# Antibody design around the loop tryptophan of an NfeD-like domain

A tryptophan in a target loop was the most distinctive residue of this site, surrounded in the starting model by both chains of an antibody Fv. The target was an NfeD-like C-terminal domain-containing protein from Mycobacteriales. All structures and binding changes came from computation, with nothing measured at the bench.

Target sequence: MSDASVIGCVGTLIVATRGADGPGEVILSVRGTREAFLARSDEPLPKGTNVLVVGVRGARTVIVEPWTQMVATELFS

Starting Fv: VH: QVQLVQSGAEVKKPGASVKVSCKAFGYTFTKHFIHWVRQAPGQGLEWVGWIYPDNGYTNYAQKFQGRVTMTRDTSISTAYMELSRLRSDDTAVYYCARMQPRIPAFDIWGQGTMVTVSS VL: DIQMTQSPSSVSASVGDRVTIACRASESIGNFLNWYQQRPGKAPQLLIYAASNLQSGVPSRFSGSGSGTDFTLTINSLQPEDFATYYCQQTLQFPTTFGGGTKLEIK

Numbering ran sequentially along each chain rather than by antibody convention. Each mutant was built on, and compared with, the incumbent, the best design so far.

## Trp67 and the target's tail

The first mutant combined the light-chain swaps F32M/F94R. Phe32 had rested against target Trp67, Thr68 and Gln69, and Phe94 against target Leu52 and Trp67. The predicted verdict was a severely impaired binder, and the starting design remained the incumbent. No reliable pose emerged. Removing two aromatic neighbours of Trp67 plausibly hurt, although the swaps' effects could not be separated.

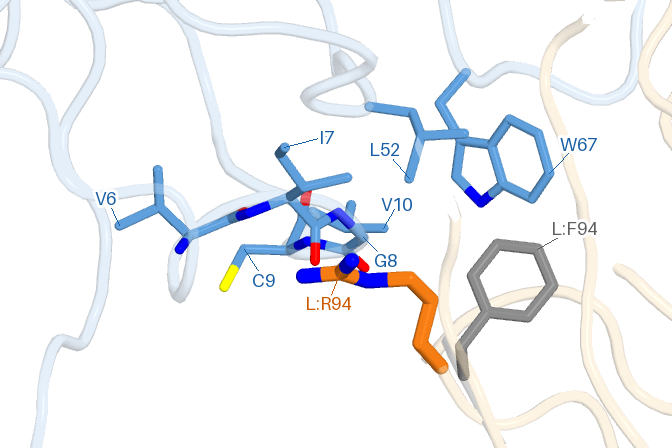
Light-chain F94R on the earlier pose, old side chain gray and new orange, with target residues including Leu52 and Trp67 in blue. Dashes in these pictures mark polar contacts in a single prediction; the discussion ignores those that don't recur across predictions.

Heavy-chain I103D replaced a CDR-H3 isoleucine that touched target Leu75. Owing to this swap, the modelled complex weakened greatly. Its geometry was uncertain, but a short, charged side chain probably made a poor partner for leucine.

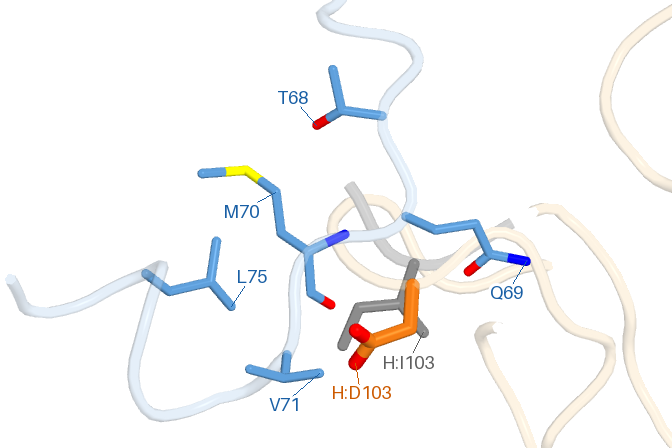
Heavy-chain I103D on the earlier pose, near target Met70, Val71 and Leu75.

## The Ile7 edge

Heavy-chain Y57K changed a CDR-H2 tyrosine lying across target Ile7, Gly55 and Val56. With it applied, predicted binding went down. The lysine could not be placed with confidence; presumably a flexible, charged chain covered this nonpolar patch less well than a ring.

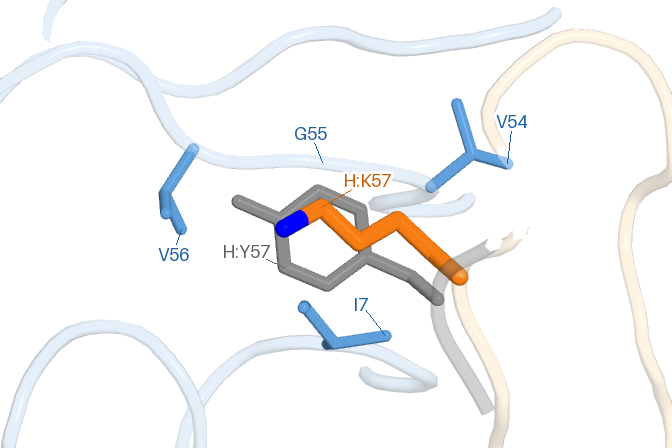
Heavy-chain Y57K beside target Ile7, Val54, Gly55 and Val56.

Next door, heavy-chain T58F enlarged a threonine that only grazed target Ile7. The swap likely made the binder neither tighter nor looser in the prediction, and it was not kept. Phenylalanine also just brushed Ile7, while heavy-chain Tyr57 picked up target Val54. Position 58 seemed too peripheral for added bulk to matter.

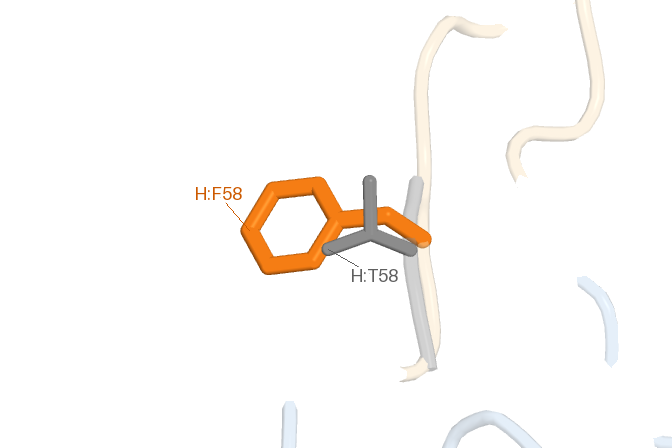
Heavy-chain T58F, with no target residue near enough to draw.

## CDR-H3 beside Trp67

Heavy-chain P104D removed a proline nestled against target Trp67 and Gln69. Here the computed binding verdict was strongly unfavorable. No dependable pose resulted, but a carboxylate was probably costly to bury beside the indole.

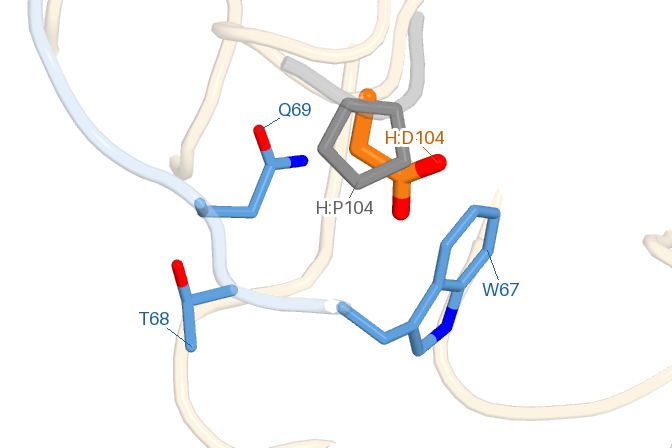
Heavy-chain P104D on the earlier pose, with target Trp67, Thr68 and Gln69.

Heavy-chain P104L offered the same two target residues a leucine instead. The verdict was a binder predicted to be badly impaired, with unresolved contacts. Since charged and nonpolar replacements both failed, proline's compact shape or its restraint of the loop probably mattered more than hydrophobicity alone.

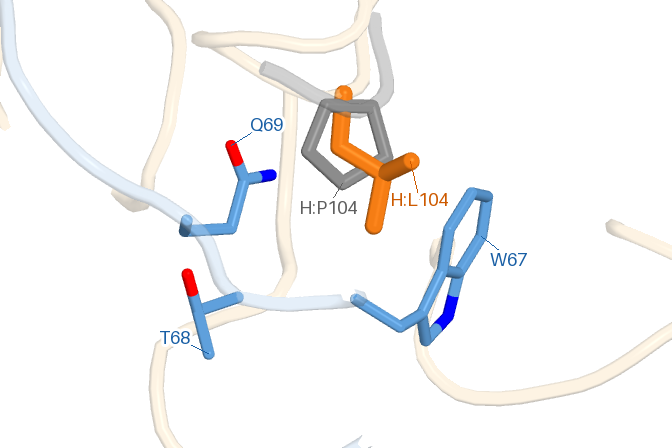
Heavy-chain P104L on the earlier pose, with target Trp67, Thr68 and Gln69.

## The strands carrying Val54 and Glu65

Heavy-chain N55D altered a CDR-H2 asparagine hydrogen-bonded to the backbone of target Val54. As a result, the predicted complex weakened. The new contacts were unclear, but aspartate lacks the amide hydrogens that asparagine can donate to a backbone carbonyl, which may explain the loss.

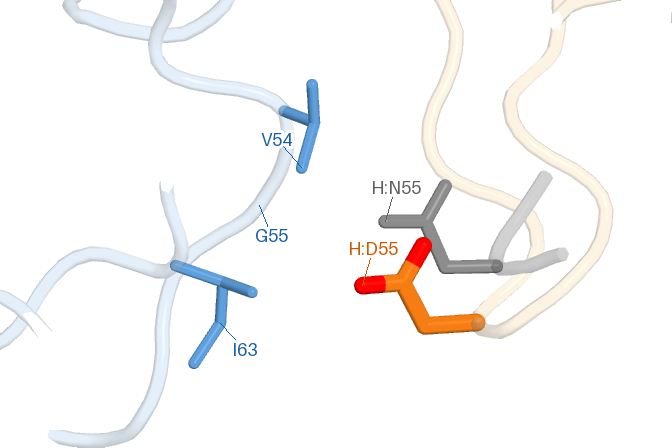
Heavy-chain N55D near target Val54, Gly55 and Ile63.

Heavy-chain P101Y came paired with light-chain Q93D. The CDR-H3 proline had leaned on target Glu65, whereas the CDR-L3 glutamine scarcely reached target Val10. With both applied, expected binding fell sharply, and the model found no convincing arrangement. Crowding by tyrosine was one possible cause, but the added charge could also have contributed.

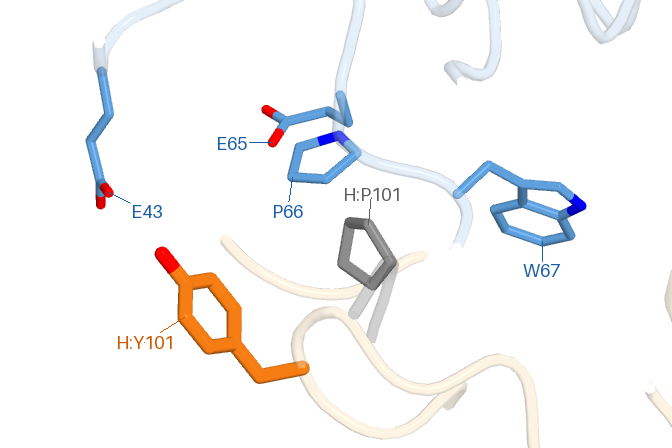
Heavy-chain P101Y on the earlier pose, near target Glu65, Pro66 and Trp67.

Heavy-chain Y52W exchanged a CDR-H2 tyrosine that covered target Val54 and hydrogen-bonded to Glu65. This made for a tighter predicted binder, which became the incumbent. Tryptophan gave up the hydrogen bond but lay against both residues. Its broader ring probably repaid the loss by covering more of the strand surface.

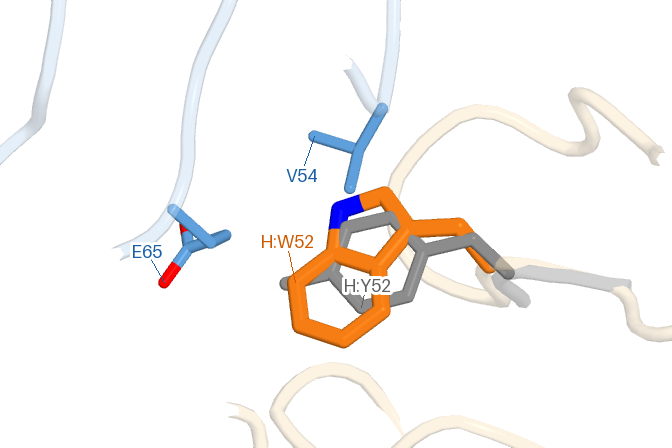
Heavy-chain Y52W with target Val54 and Glu65.

## CDR-H3 along the target's tail

Heavy-chain Q100Y replaced a glutamine in marginal contact with target Leu75. The predicted binding verdict was neutral, so glutamine stayed. Tyrosine settled against Leu75, and heavy-chain Ile103 gained target Met70, but the extra packing brought no evident benefit.

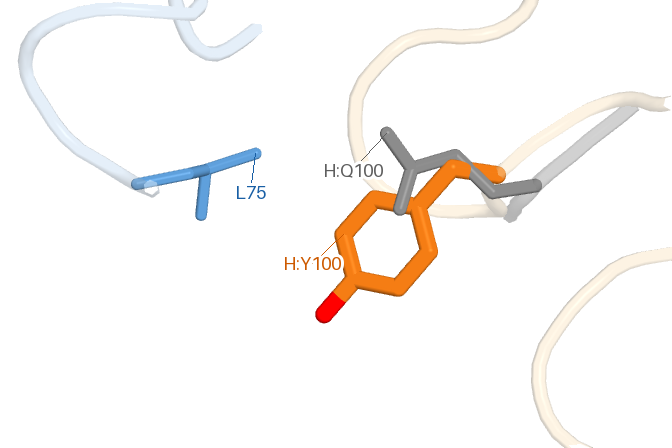
Heavy-chain Q100Y beside target Leu75.

Heavy-chain R102Y changed an arginine that formed a salt bridge with target Glu43, touched Pro66, Met70 and Leu75, and shared a backbone hydrogen bond with Met70. The computed verdict was an impaired binder. Tyrosine retained only Pro66 and Leu75, and light-chain Tyr49 lost its hydrogen bond to the backbone of target Ala72. A ring apparently could not make up for those polar links.

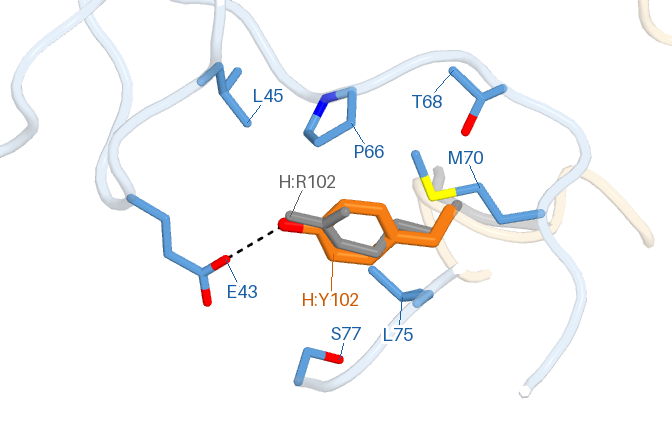
Heavy-chain R102Y among target Glu43, Pro66, Met70 and Leu75.

Heavy-chain P101M revisited the proline that now contacted target Glu65 and Pro66. Owing to the swap, the modelled complex weakened. Methionine reached only Glu65, suggesting that the small, rigid proline held the loop more snugly than a larger residue could.

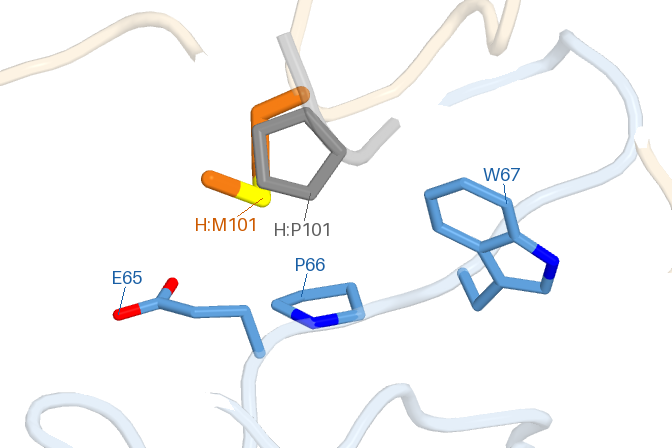
Heavy-chain P101M with target Glu65, Pro66 and Trp67.

Heavy-chain I103R was combined with light-chain F32W. The isoleucine had touched target Leu75, and the CDR-L1 phenylalanine target Trp67, Thr68 and Gln69. With the pair applied, predicted binding went up, and both swaps joined Y52W in the incumbent.

Arginine kept Leu75 and added a hydrogen bond to the backbone of target Met70, while tryptophan kept all of phenylalanine's partners. Heavy-chain Asn59 gained a hydrogen bond to the backbone of target Ile7. Meanwhile, heavy-chain Arg102 lost target Leu75, and heavy-chain Pro104 and light-chain Asn31 lost target Gln69. Unlike aspartate, arginine offered a long nonpolar stem and a hydrogen-donating tip, which may have helped, but so may the larger light-chain ring.

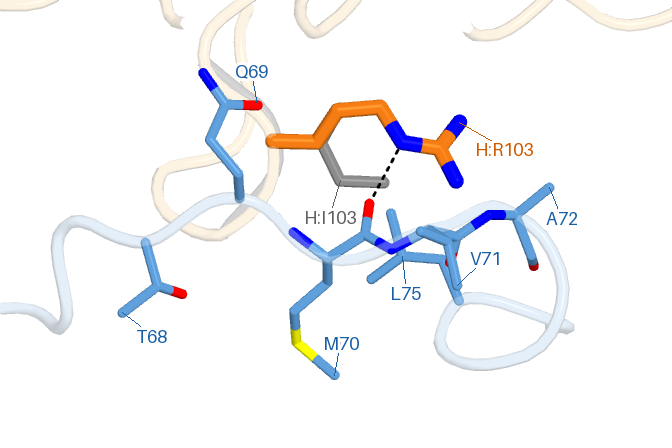
Heavy-chain I103R near target Met70, Val71, Ala72 and Leu75.

## The patch from Trp67 to Leu52 and Val54

Heavy-chain M99Y replaced a CDR-H3 methionine pressed against target Trp67. Relative to the incumbent, the mutant was predicted to be a far looser binder. It yielded no trustworthy pose; perhaps a rigid ring could not fit where methionine had bent around the indole.

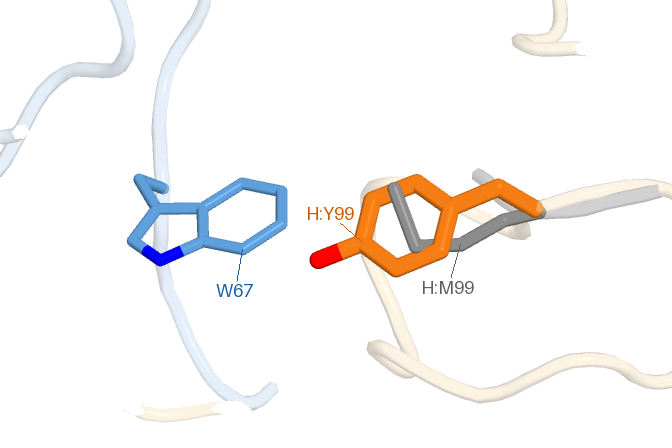
Heavy-chain M99Y on the earlier pose, beside target Trp67.

Light-chain F94L changed only the CDR-L3 phenylalanine bridging target Leu52 and Trp67. For this mutant, the modelled binding verdict was strongly unfavorable. Leucine contacted target Gly8 and Leu52 but no longer Trp67. The aromatic ring was probably needed to reach the tryptophan, consistent with the earlier mutant containing F94R.

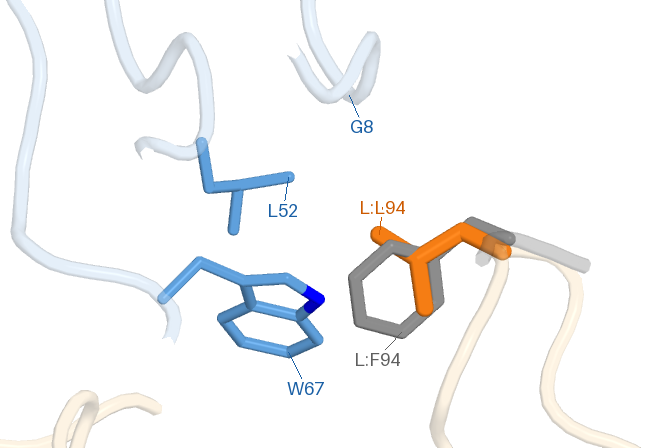
Light-chain F94L with target Gly8, Leu52 and Trp67.

Heavy-chain W50M exchanged a CDR-H2 tryptophan that by then spanned target Ile7 and Val54. The predicted verdict was a greatly impaired binder. Its placement was unreliable, but methionine was likely too slender to replace the indole's broad face.

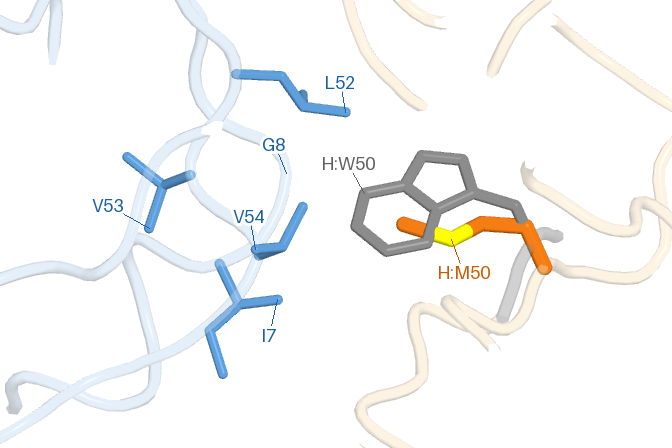
Heavy-chain W50M near target Ile7, Gly8, Leu52 and Val54.

Heavy-chain F33L replaced a CDR-H1 phenylalanine seated on target Leu52 and Val54. Owing to this swap, the computed complex strengthened, and the mutant became the incumbent. Leucine only skimmed target Leu52 and Trp67. Light-chain Phe94 gained target Gly8, while the backbone of light-chain Leu92 lost its hydrogen bond to Trp67. These contacts did not explain the gain, though relief of crowding was possible.

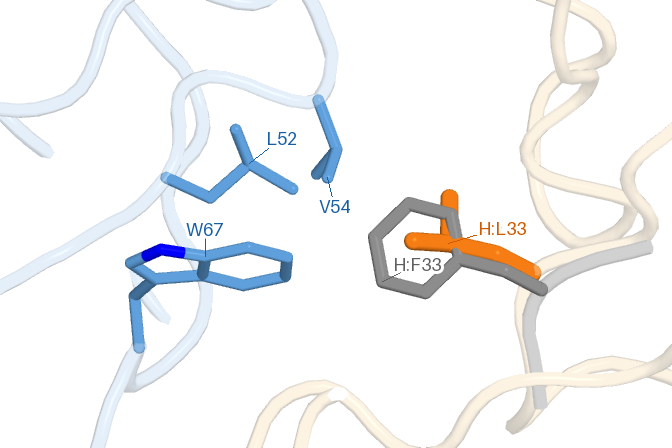
Heavy-chain F33L with target Leu52, Val54 and Trp67.

## The whole interface

The best design carried heavy-chain F33L/Y52W/I103R and light-chain F32W. It had a confidently modelled interface and was predicted to bind far better than the start.

Final Fv: VH: QVQLVQSGAEVKKPGASVKVSCKAFGYTFTKHLIHWVRQAPGQGLEWVGWIWPDNGYTNYAQKFQGRVTMTRDTSISTAYMELSRLRSDDTAVYYCARMQPRRPAFDIWGQGTMVTVSS VL: DIQMTQSPSSVSASVGDRVTIACRASESIGNWLNWYQQRPGKAPQLLIYAASNLQSGVPSRFSGSGSGTDFTLTINSLQPEDFATYYCQQTLQFPTTFGGGTKLEIK

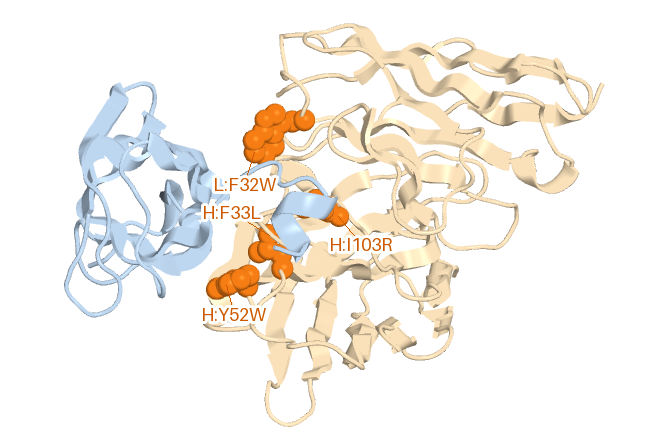
The final complex, target pale blue and binder pale orange, with side chains changed from the start as orange spheres.

The predictions favored enclosing target Trp67 with aromatic rings at light-chain 32 and 94, a flexible methionine at heavy-chain 99, and prolines at heavy-chain 101 and 104. Across target Ile7, Leu52 and Val54, they favored broad heavy-chain rings (Trp50, Trp52 and Tyr57), with the smaller leucine at 33 and an amide at 55 to bond with the target backbone. Toward the tail, they preferred heavy-chain Arg102 paired with target Glu43. Heavy-chain 103 appeared to need enough nonpolar surface to meet target Leu75, with arginine favored in combination with light-chain Trp32.

The swaps to avoid, by these predictions, were aspartate at heavy-chain 55, 103 or 104, tyrosine at heavy-chain 99 or 102, replacement of either proline, and loss of the ring at heavy-chain 50 or 57 or light-chain 94. Extra aromatic bulk at heavy-chain 58 or 100 offered no expected gain.